The target is an FCP1 homology domain-containing protein from Spirochaetia, and the sequence used may be a single domain of it.

Target sequence: MKLVFDMDNTLSDDFGNKLRPGIKPLLERLKKEGHSLILWTNSGRARAIEILKRNELYEFFDTRIYREDYDPENKKLMKDISLIQADILIDDDPAEIAFNQKNKQKAILVKAYRGKEVETDEEETLKIYKAIQKVNKPFWLF

Starting nanobody (VHH): QVQLVESGGGLVQPGRSLRLSCAASGYSGIINYMAWYRQAPGKQRELVASITSDGKTAYADSVKGRFTISRDNGKNTVYLQMNSLKPEDTAVYYCNVNINEYWGQGTQVTVSS

Modelled complex:
């Protein structure tokens, strides 16, 4: 599947200083399982590239979409994942989730990561993986 | 493998017209998002126009009323009709499929007297 990840408060804290616990192992597993990973952030190109490279996340994504690429006039355009034929959006912003669900796209709301060691954050990456698996295999045939 | 082939660029005088074409191959099904971007020397690449498979269009303010994007869904081909060309339209024009995912090689448009 083609999986779209937000950056801020999904992969990292507000400032890109800490990564959500378990996020790198999750991304590695998804790539090994044959998924295509897309970064889609409302963050500006320079800031996003710096955060991704500093945290060694840049190479996980096959494609990266920054604010300048889809909302260059900063009109608060929504991340319409149907435009890239993506399968799932993973984002902490409820408005992005609701927008895509109204467009009949799959979207997984994640708890915003704020940069501290909270046991529920490891639980959150497991919940993300399980939600992706349900979309990938919605029915058991035997 | 998706491949994008652009054509129709050239040197023209101000006020004249050009029509760009971009054919996508190796994509199965209908492409939802097709767009033209441009990059002038020393500037960042910018969106010029986009079109969805259901015909919804968007334009940069600098080209509204002068440029028209269109597509042929049966051929996976996007067009850019550029009328009333100005020197500031001089750039390399790139075809894009699926925001930032697939790019053509670019075609030069030069508007000069």

The starting site spans target helix residues D69, S82, L83 and I84, strand residues K2, W40, R64 and I65, and loop residues E73 and Q85. The nanobody meets it mainly through CDR1 and CDR3. Numbering runs sequentially along each chain, with no antibody scheme applied. Every structure and outcome here reflects a computed view of the interface, and none comes from an experiment. Each variant is built on the incumbent, the best design so far.

## Variant 1: N32W/N100K

In CDR1, N32 hydrogen-bonds to the target's S82 backbone and rests against L83. In CDR3, N100 hydrogen-bonds to target D69 and the R64 backbone. Judged against the incumbent, N32W/N100K confers greatly diminished predicted binding. The variant cannot be placed reliably. Tryptophan may be too bulky for a small polar site, but neither edit is tested alone.

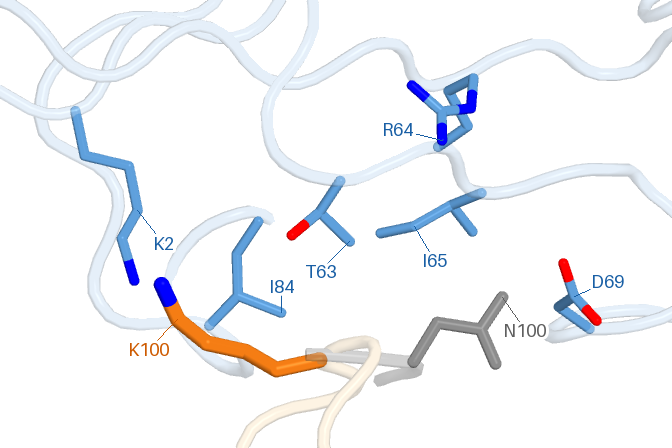
N100K overlaid on the incumbent's pose near target R64 and D69, with the old side chain gray, the new one orange and target residues blue. The close-ups each come from a single predicted structure, whose polar contacts are dashed; a bond that most other predictions lack is treated as absent in the text.

## Variant 2: N32Y/N98G

These edits replace N32, the partner of target S82 and L83, and CDR3's N98, which lies against target I84. The pair appears to impair modelled binding. No dependable pose emerges. Tyrosine may crowd its site, while glycine removes a side chain and could loosen the loop.

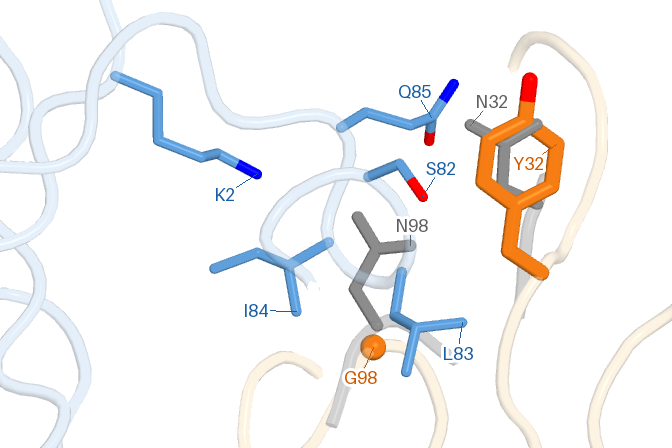
N32Y/N98G beside target S82, L83 and I84.

## Variant 3: I30S/A58S/N98L

The backbone of CDR1's I30 hydrogen-bonds to target Q85, CDR2's A58 has no consistent partner, and N98 touches target I84. The predicted consequence of I30S/A58S/N98L is much weaker binding. The placement is too uncertain for contacts to explain the loss.

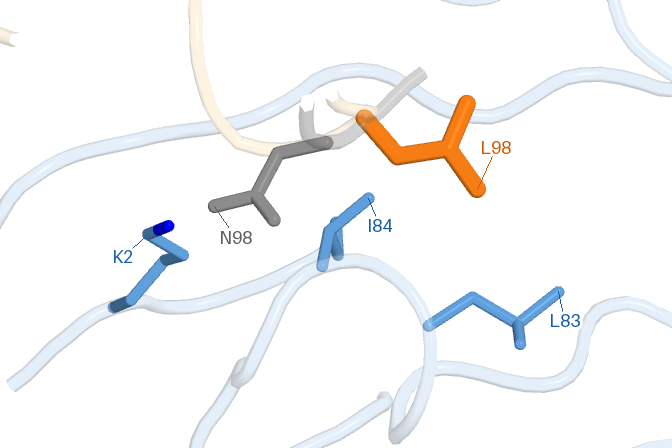
N98L overlaid on the incumbent's pose near target K2, L83 and I84.

## Variant 4: Y27R/N98M

In CDR1, Y27 both hydrogen-bonds to and leans on target Q85, while N98 sits against target I84. Compared with the incumbent, Y27R/N98M confers improved predicted binding, and both edits are carried forward. R27 only grazes Q85, M98 keeps the I84 contact, and binder Y33 gains a backbone-to-backbone hydrogen bond with target L83. Flexible, nonpolar methionine plausibly suits I84 better than asparagine does, although its contribution cannot be separated from that of R27.

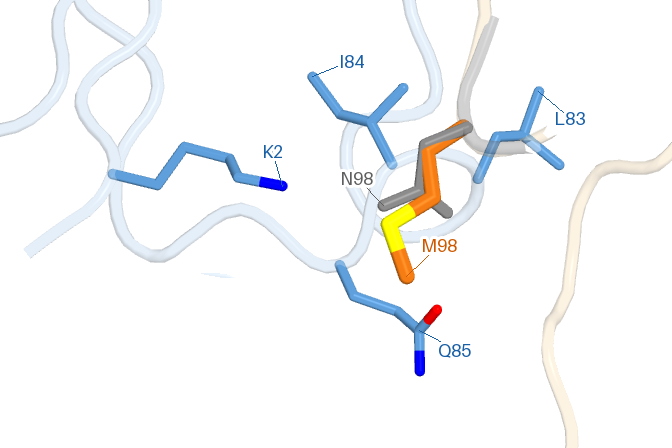
N98M beside target L83, I84 and Q85.

## Variant 5: I30S/A58I

Binder I30 now only brushes target Q85, and A58 makes no lasting contact. I30S/A58I appears to have little effect on predicted binding, so the incumbent stays. The S30 backbone hydrogen-bonds to Q85 and I58 reaches target P72, but framework Y37 loses its bond to the target's D69 backbone. The gains and the loss may cancel.

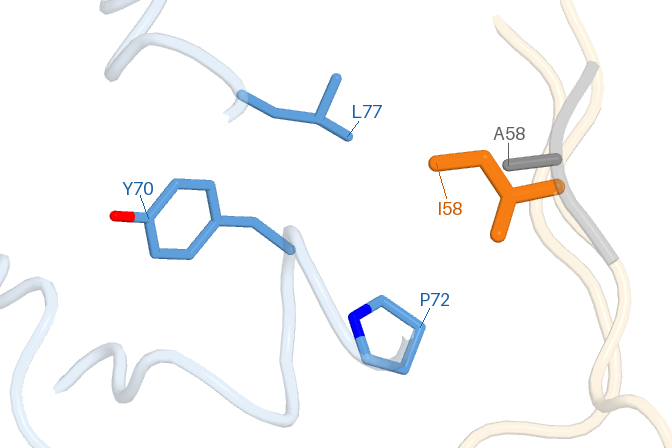
A58I beside target Y70, P72 and L77.

## Variant 6: D54N/Y59L/N100R

In CDR2, D54 has no regular partner and Y59 skims target E73. Binder N100 hydrogen-bonds to target D69 and the R64 backbone. The computed consequence of these edits is strengthened binding, and all three enter the incumbent.

R100 keeps the R64 bond, lies along D69 and forms a salt bridge with it, despite the nearby positive charge of target R45. Binder Y33 trades its backbone bond with target L83 for a hydrogen bond to the D69 backbone, and M98 extends to target Q85. N54 and L59 add no contacts, so the new charge pair is the likeliest cause, though it is not isolated.

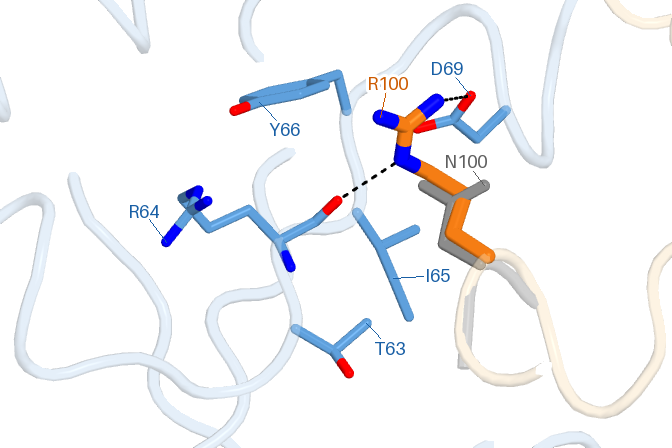
N100R beside target R64, I65 and D69.

## Variant 7: S28T/I30S

Neither S28 nor I30 in CDR1 holds a steady contact at this stage. Against the incumbent, S28T/I30S confers sharply diminished binding in the prediction. There is no trustworthy pose, and the contacts offer no explanation. I30S is tolerated in variant 5, so S28T or the changed background may matter.

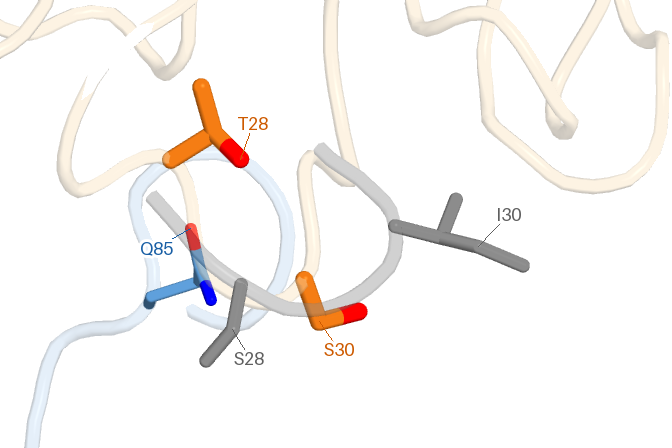
S28T/I30S overlaid on the incumbent's pose near target Q85.

## Variant 8: R27Y/N32Y/R100Y

Binder R27 grazes target Q85, N32 engages target S82 and L83, and R100 bonds to target D69 and the R64 backbone. Changing all three to tyrosine appears to impair predicted binding severely. The binder's position is left unresolved. Tyrosine cannot supply the salt bridge, and a ring at position 32 may again be too large.

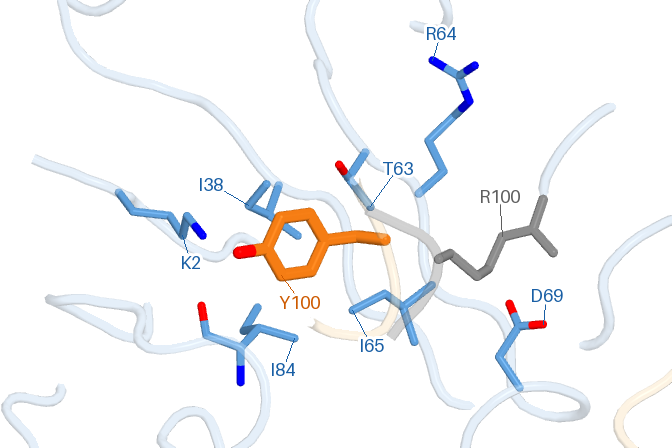
R100Y overlaid on the incumbent's pose near target R64, I65 and D69.

## Variant 9: Y33V/R100K/E101D

CDR1's Y33 contacts target L83 and the D69 backbone, and R100 pairs with D69. CDR3's E101 forms a salt bridge with target K2 and touches T63. The expected consequence of Y33V/R100K/E101D is greatly weakened binding, with no reliable pose. Both charges are conserved, which suggests that side-chain reach or the loss of the ring matters.

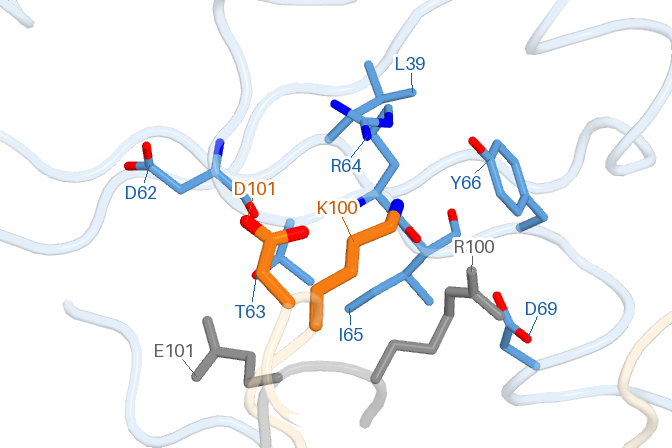
R100K/E101D overlaid on the incumbent's pose near target T63, R64 and D69.

## Variant 10: Y33F/M98Y/E101D

Binder Y33 meets target L83 and D69, M98 covers target I84 and Q85, and E101 pairs with target K2. Relative to the incumbent, these edits confer far poorer modelled binding. New contacts cannot be read with confidence. Aspartate may fall short of K2, as it might in variant 9, but the missing hydroxyl at 33 or the rigid ring at 98 could also be responsible.

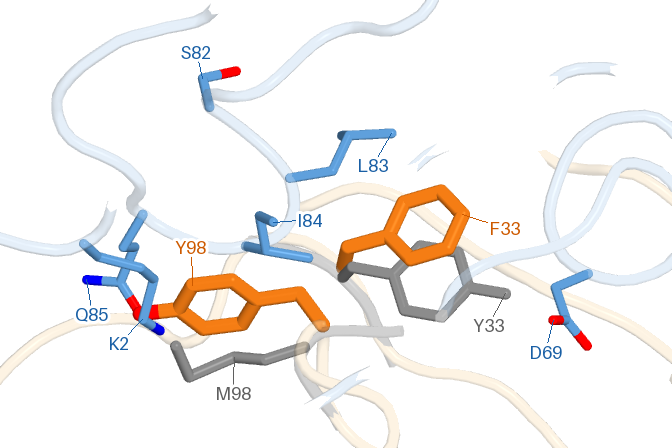
Y33F/M98Y overlaid on the incumbent's pose near target D69, L83 and I84.

## Variant 11: Y33H/R100K

Binder Y33 rests on target L83 and bonds to the D69 backbone, while R100 engages target D69 and R64. Y33H/R100K appears to leave predicted binding about the same and is not adopted. H33 retains the L83 contact without the hydrogen bond, and K100 reproduces arginine's salt bridge and backbone bond. Framework D61 also no longer sits close to the like-charged target E73. Another ring and another long cation seem able to do much the same work.

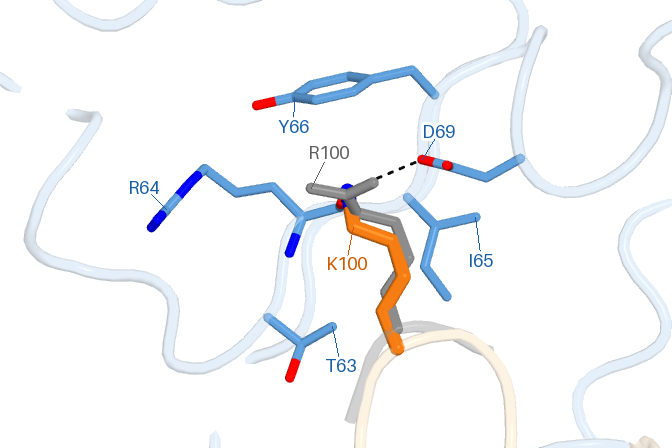
R100K beside target R64, I65 and D69.

## Variant 12: T52N/A58I

In CDR2, T52 touches target L83 and A58 still lacks a stable partner. The predicted consequence of T52N/A58I is strengthened binding, making this the incumbent. N52 keeps the L83 contact and I58 settles against target P72, although binder Y33 loses its bond to the target's D69 backbone. Isoleucine plausibly helps by covering the nonpolar proline ring. The same contact brings no net gain in variant 5, however, so N52 or the background may contribute.

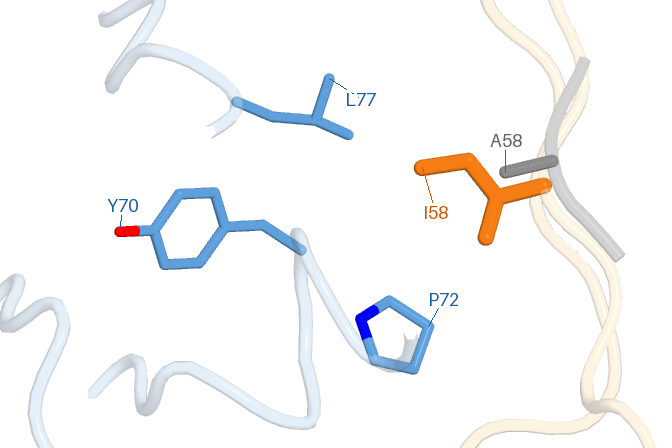
A58I with target Y70, P72 and L77.

## Variant 13: I58M/R100K/E101N

Binder I58 lies on target P72, while R100 and E101 form salt bridges with target D69 and K2, respectively. Judged against the incumbent, these edits confer greatly diminished computed binding.

M58 and K100 preserve their predecessors' contacts, but N101 exchanges the K2 salt bridge for a hydrogen bond to target T63. The pose shifts, breaking hydrogen bonds from binder N32 to target S82 and from Y37 to target D69, and separating framework Q44 from target R45. With lysine at 100 tolerated in variant 11, the lost charge at 101 is the leading suspect.

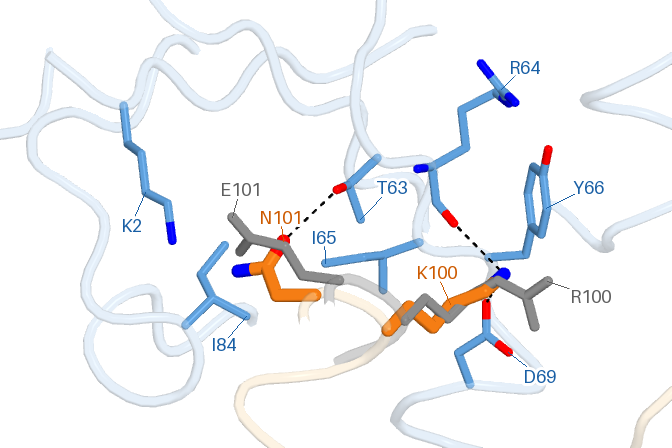
R100K/E101N beside target K2, T63 and D69.

## Variant 14: N32E/E101L

Binder N32 hydrogen-bonds to the side chain and backbone of target S82 and touches L83, while E101 pairs with target K2. N32E/E101L appears to impair modelled binding heavily, leaving no credible placement. Leucine cannot form a salt bridge, and glutamate lacks asparagine's hydrogen-bond donor, so either edit could account for the loss.

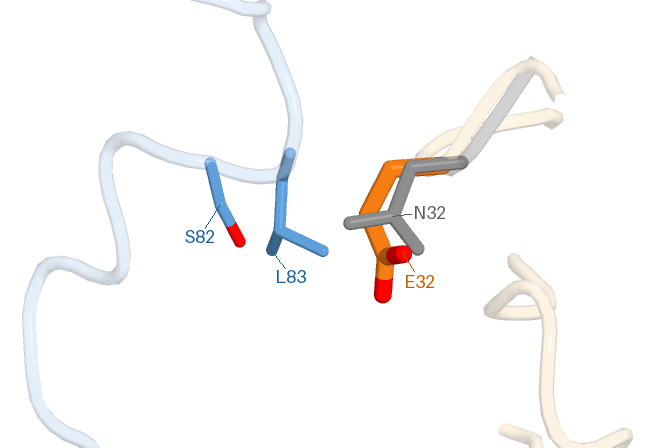
N32E overlaid on the incumbent's pose near target S82 and L83.

## Variant 15: R27Y/R100N

These edits restore two starting residues. Binder R27 now hydrogen-bonds to target Q85, and R100 holds target D69 and the R64 backbone. The predicted consequence is weakened binding.

Y27 bonds to and leans on Q85, and CDR1 gains further contacts with target S82 and Q85. N100 hydrogen-bonds to both of arginine's partners but has no salt bridge. Binder Y37 also loses its bond to D69, and Q44 lets go of target R45. The added CDR1 contacts apparently do not repay these losses.

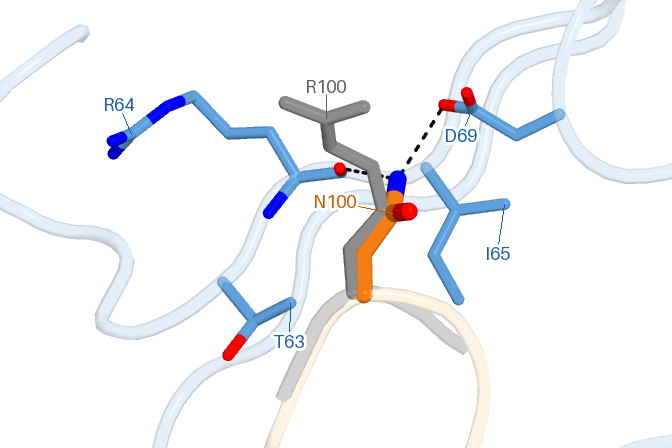
R100N beside target R64, I65 and D69.

## Variant 16: K56L/I58L

In CDR2, K56 has no persistent contact and I58 sits against target P72. Compared with the incumbent, K56L/I58L confers much lower predicted binding. Without a dependable pose, the cause is unclear. Leucine's different branching may fit the proline poorly, or the edit at 56 may disturb the loop.

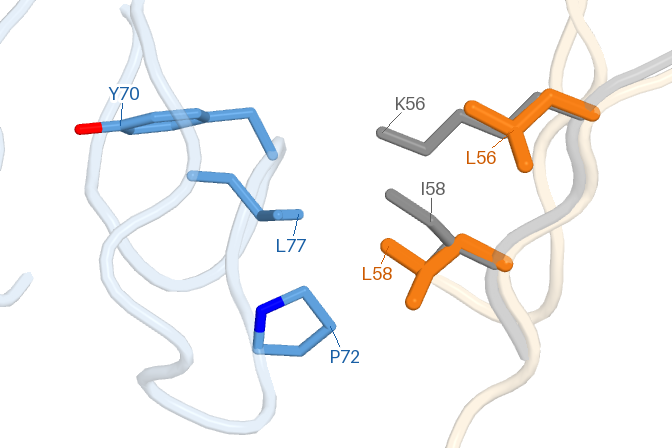
K56L/I58L overlaid on the incumbent's pose near target Y70, P72 and L77.

## Variant 17: Y33N/I58V

Binder Y33 covers target L83, and I58 covers target P72. Y33N/I58V appears to impair predicted binding severely, and the complex has no well-defined pose. Both side chains shrink, which probably leaves less nonpolar surface to meet either patch.

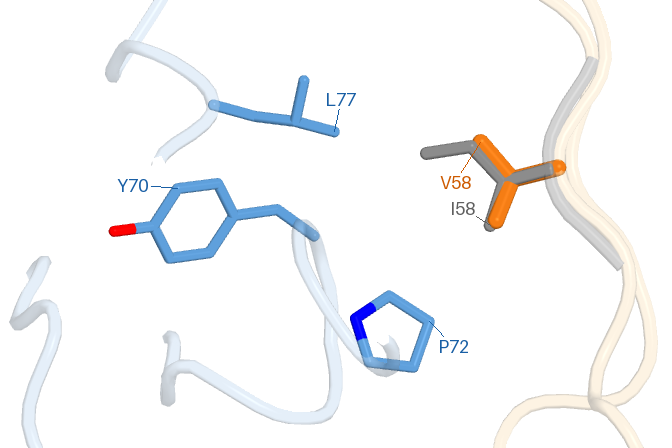
I58V overlaid on the incumbent's pose near target Y70, P72 and L77.

## Variant 18: I30V/I58L/E101R

Binder I30 lightly contacts target Q85, I58 rests on target P72, and E101 pairs with target K2. The computed consequence of I30V/I58L/E101R is far weaker binding, with an uncertain placement. Arginine at 101 would turn attraction to K2 into repulsion, a plausible cause, although I58L also features in the loss in variant 16.

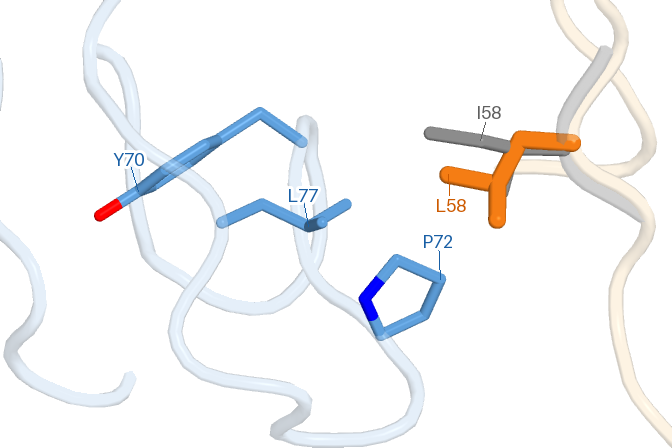
I58L overlaid on the incumbent's pose near target Y70, P72 and L77.

## The resulting design and what the target favors

The best design is variant 12, which carries Y27R/T52N/D54N/A58I/Y59L/N98M/N100R. It is predicted to bind far better than the start, and its modelled interface is moderately confident.

Final nanobody: QVQLVESGGGLVQPGRSLRLSCAASGRSGIINYMAWYRQAPGKQRELVASINSNGKTILADSVKGRFTISRDNGKNTVYLQMNSLKPEDTAVYYCNVMIREYWGQGTQVTVSS

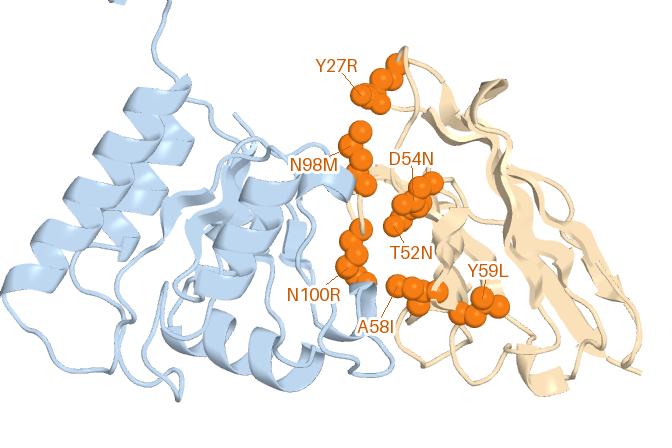
The final complex, with the target pale blue, the binder pale orange and the side chains that differ from the start as orange spheres.

The predictions favor a CDR3 that sets complementary charges beside a nonpolar patch. Position 100 suits a long cation that reaches target D69 and the R64 backbone, with arginine retained and lysine apparently acceptable. Position 101 suits glutamate facing target K2. Beside them, M98 covers target I84 and Q85, while I99, never edited, nestles among target W40, I65, L83 and I84.

Outside CDR3, the favored residues are asparagine at 32 for target S82, a ring such as tyrosine or histidine at 33 for target L83, and isoleucine at 58 for target P72. Binder R27 and N52 add contacts with target Q85 and L83. The framework also takes part, with Y37, Q44, L47 and K64 meeting target D69, R45, P72 and E73, respectively.

The predictions disfavor bulky or acidic residues at binder position 32, small ones at 33, neutral ones at 100, and every tested replacement of E101 or I58. All edits are tested in combination, so each of these preferences remains an inference.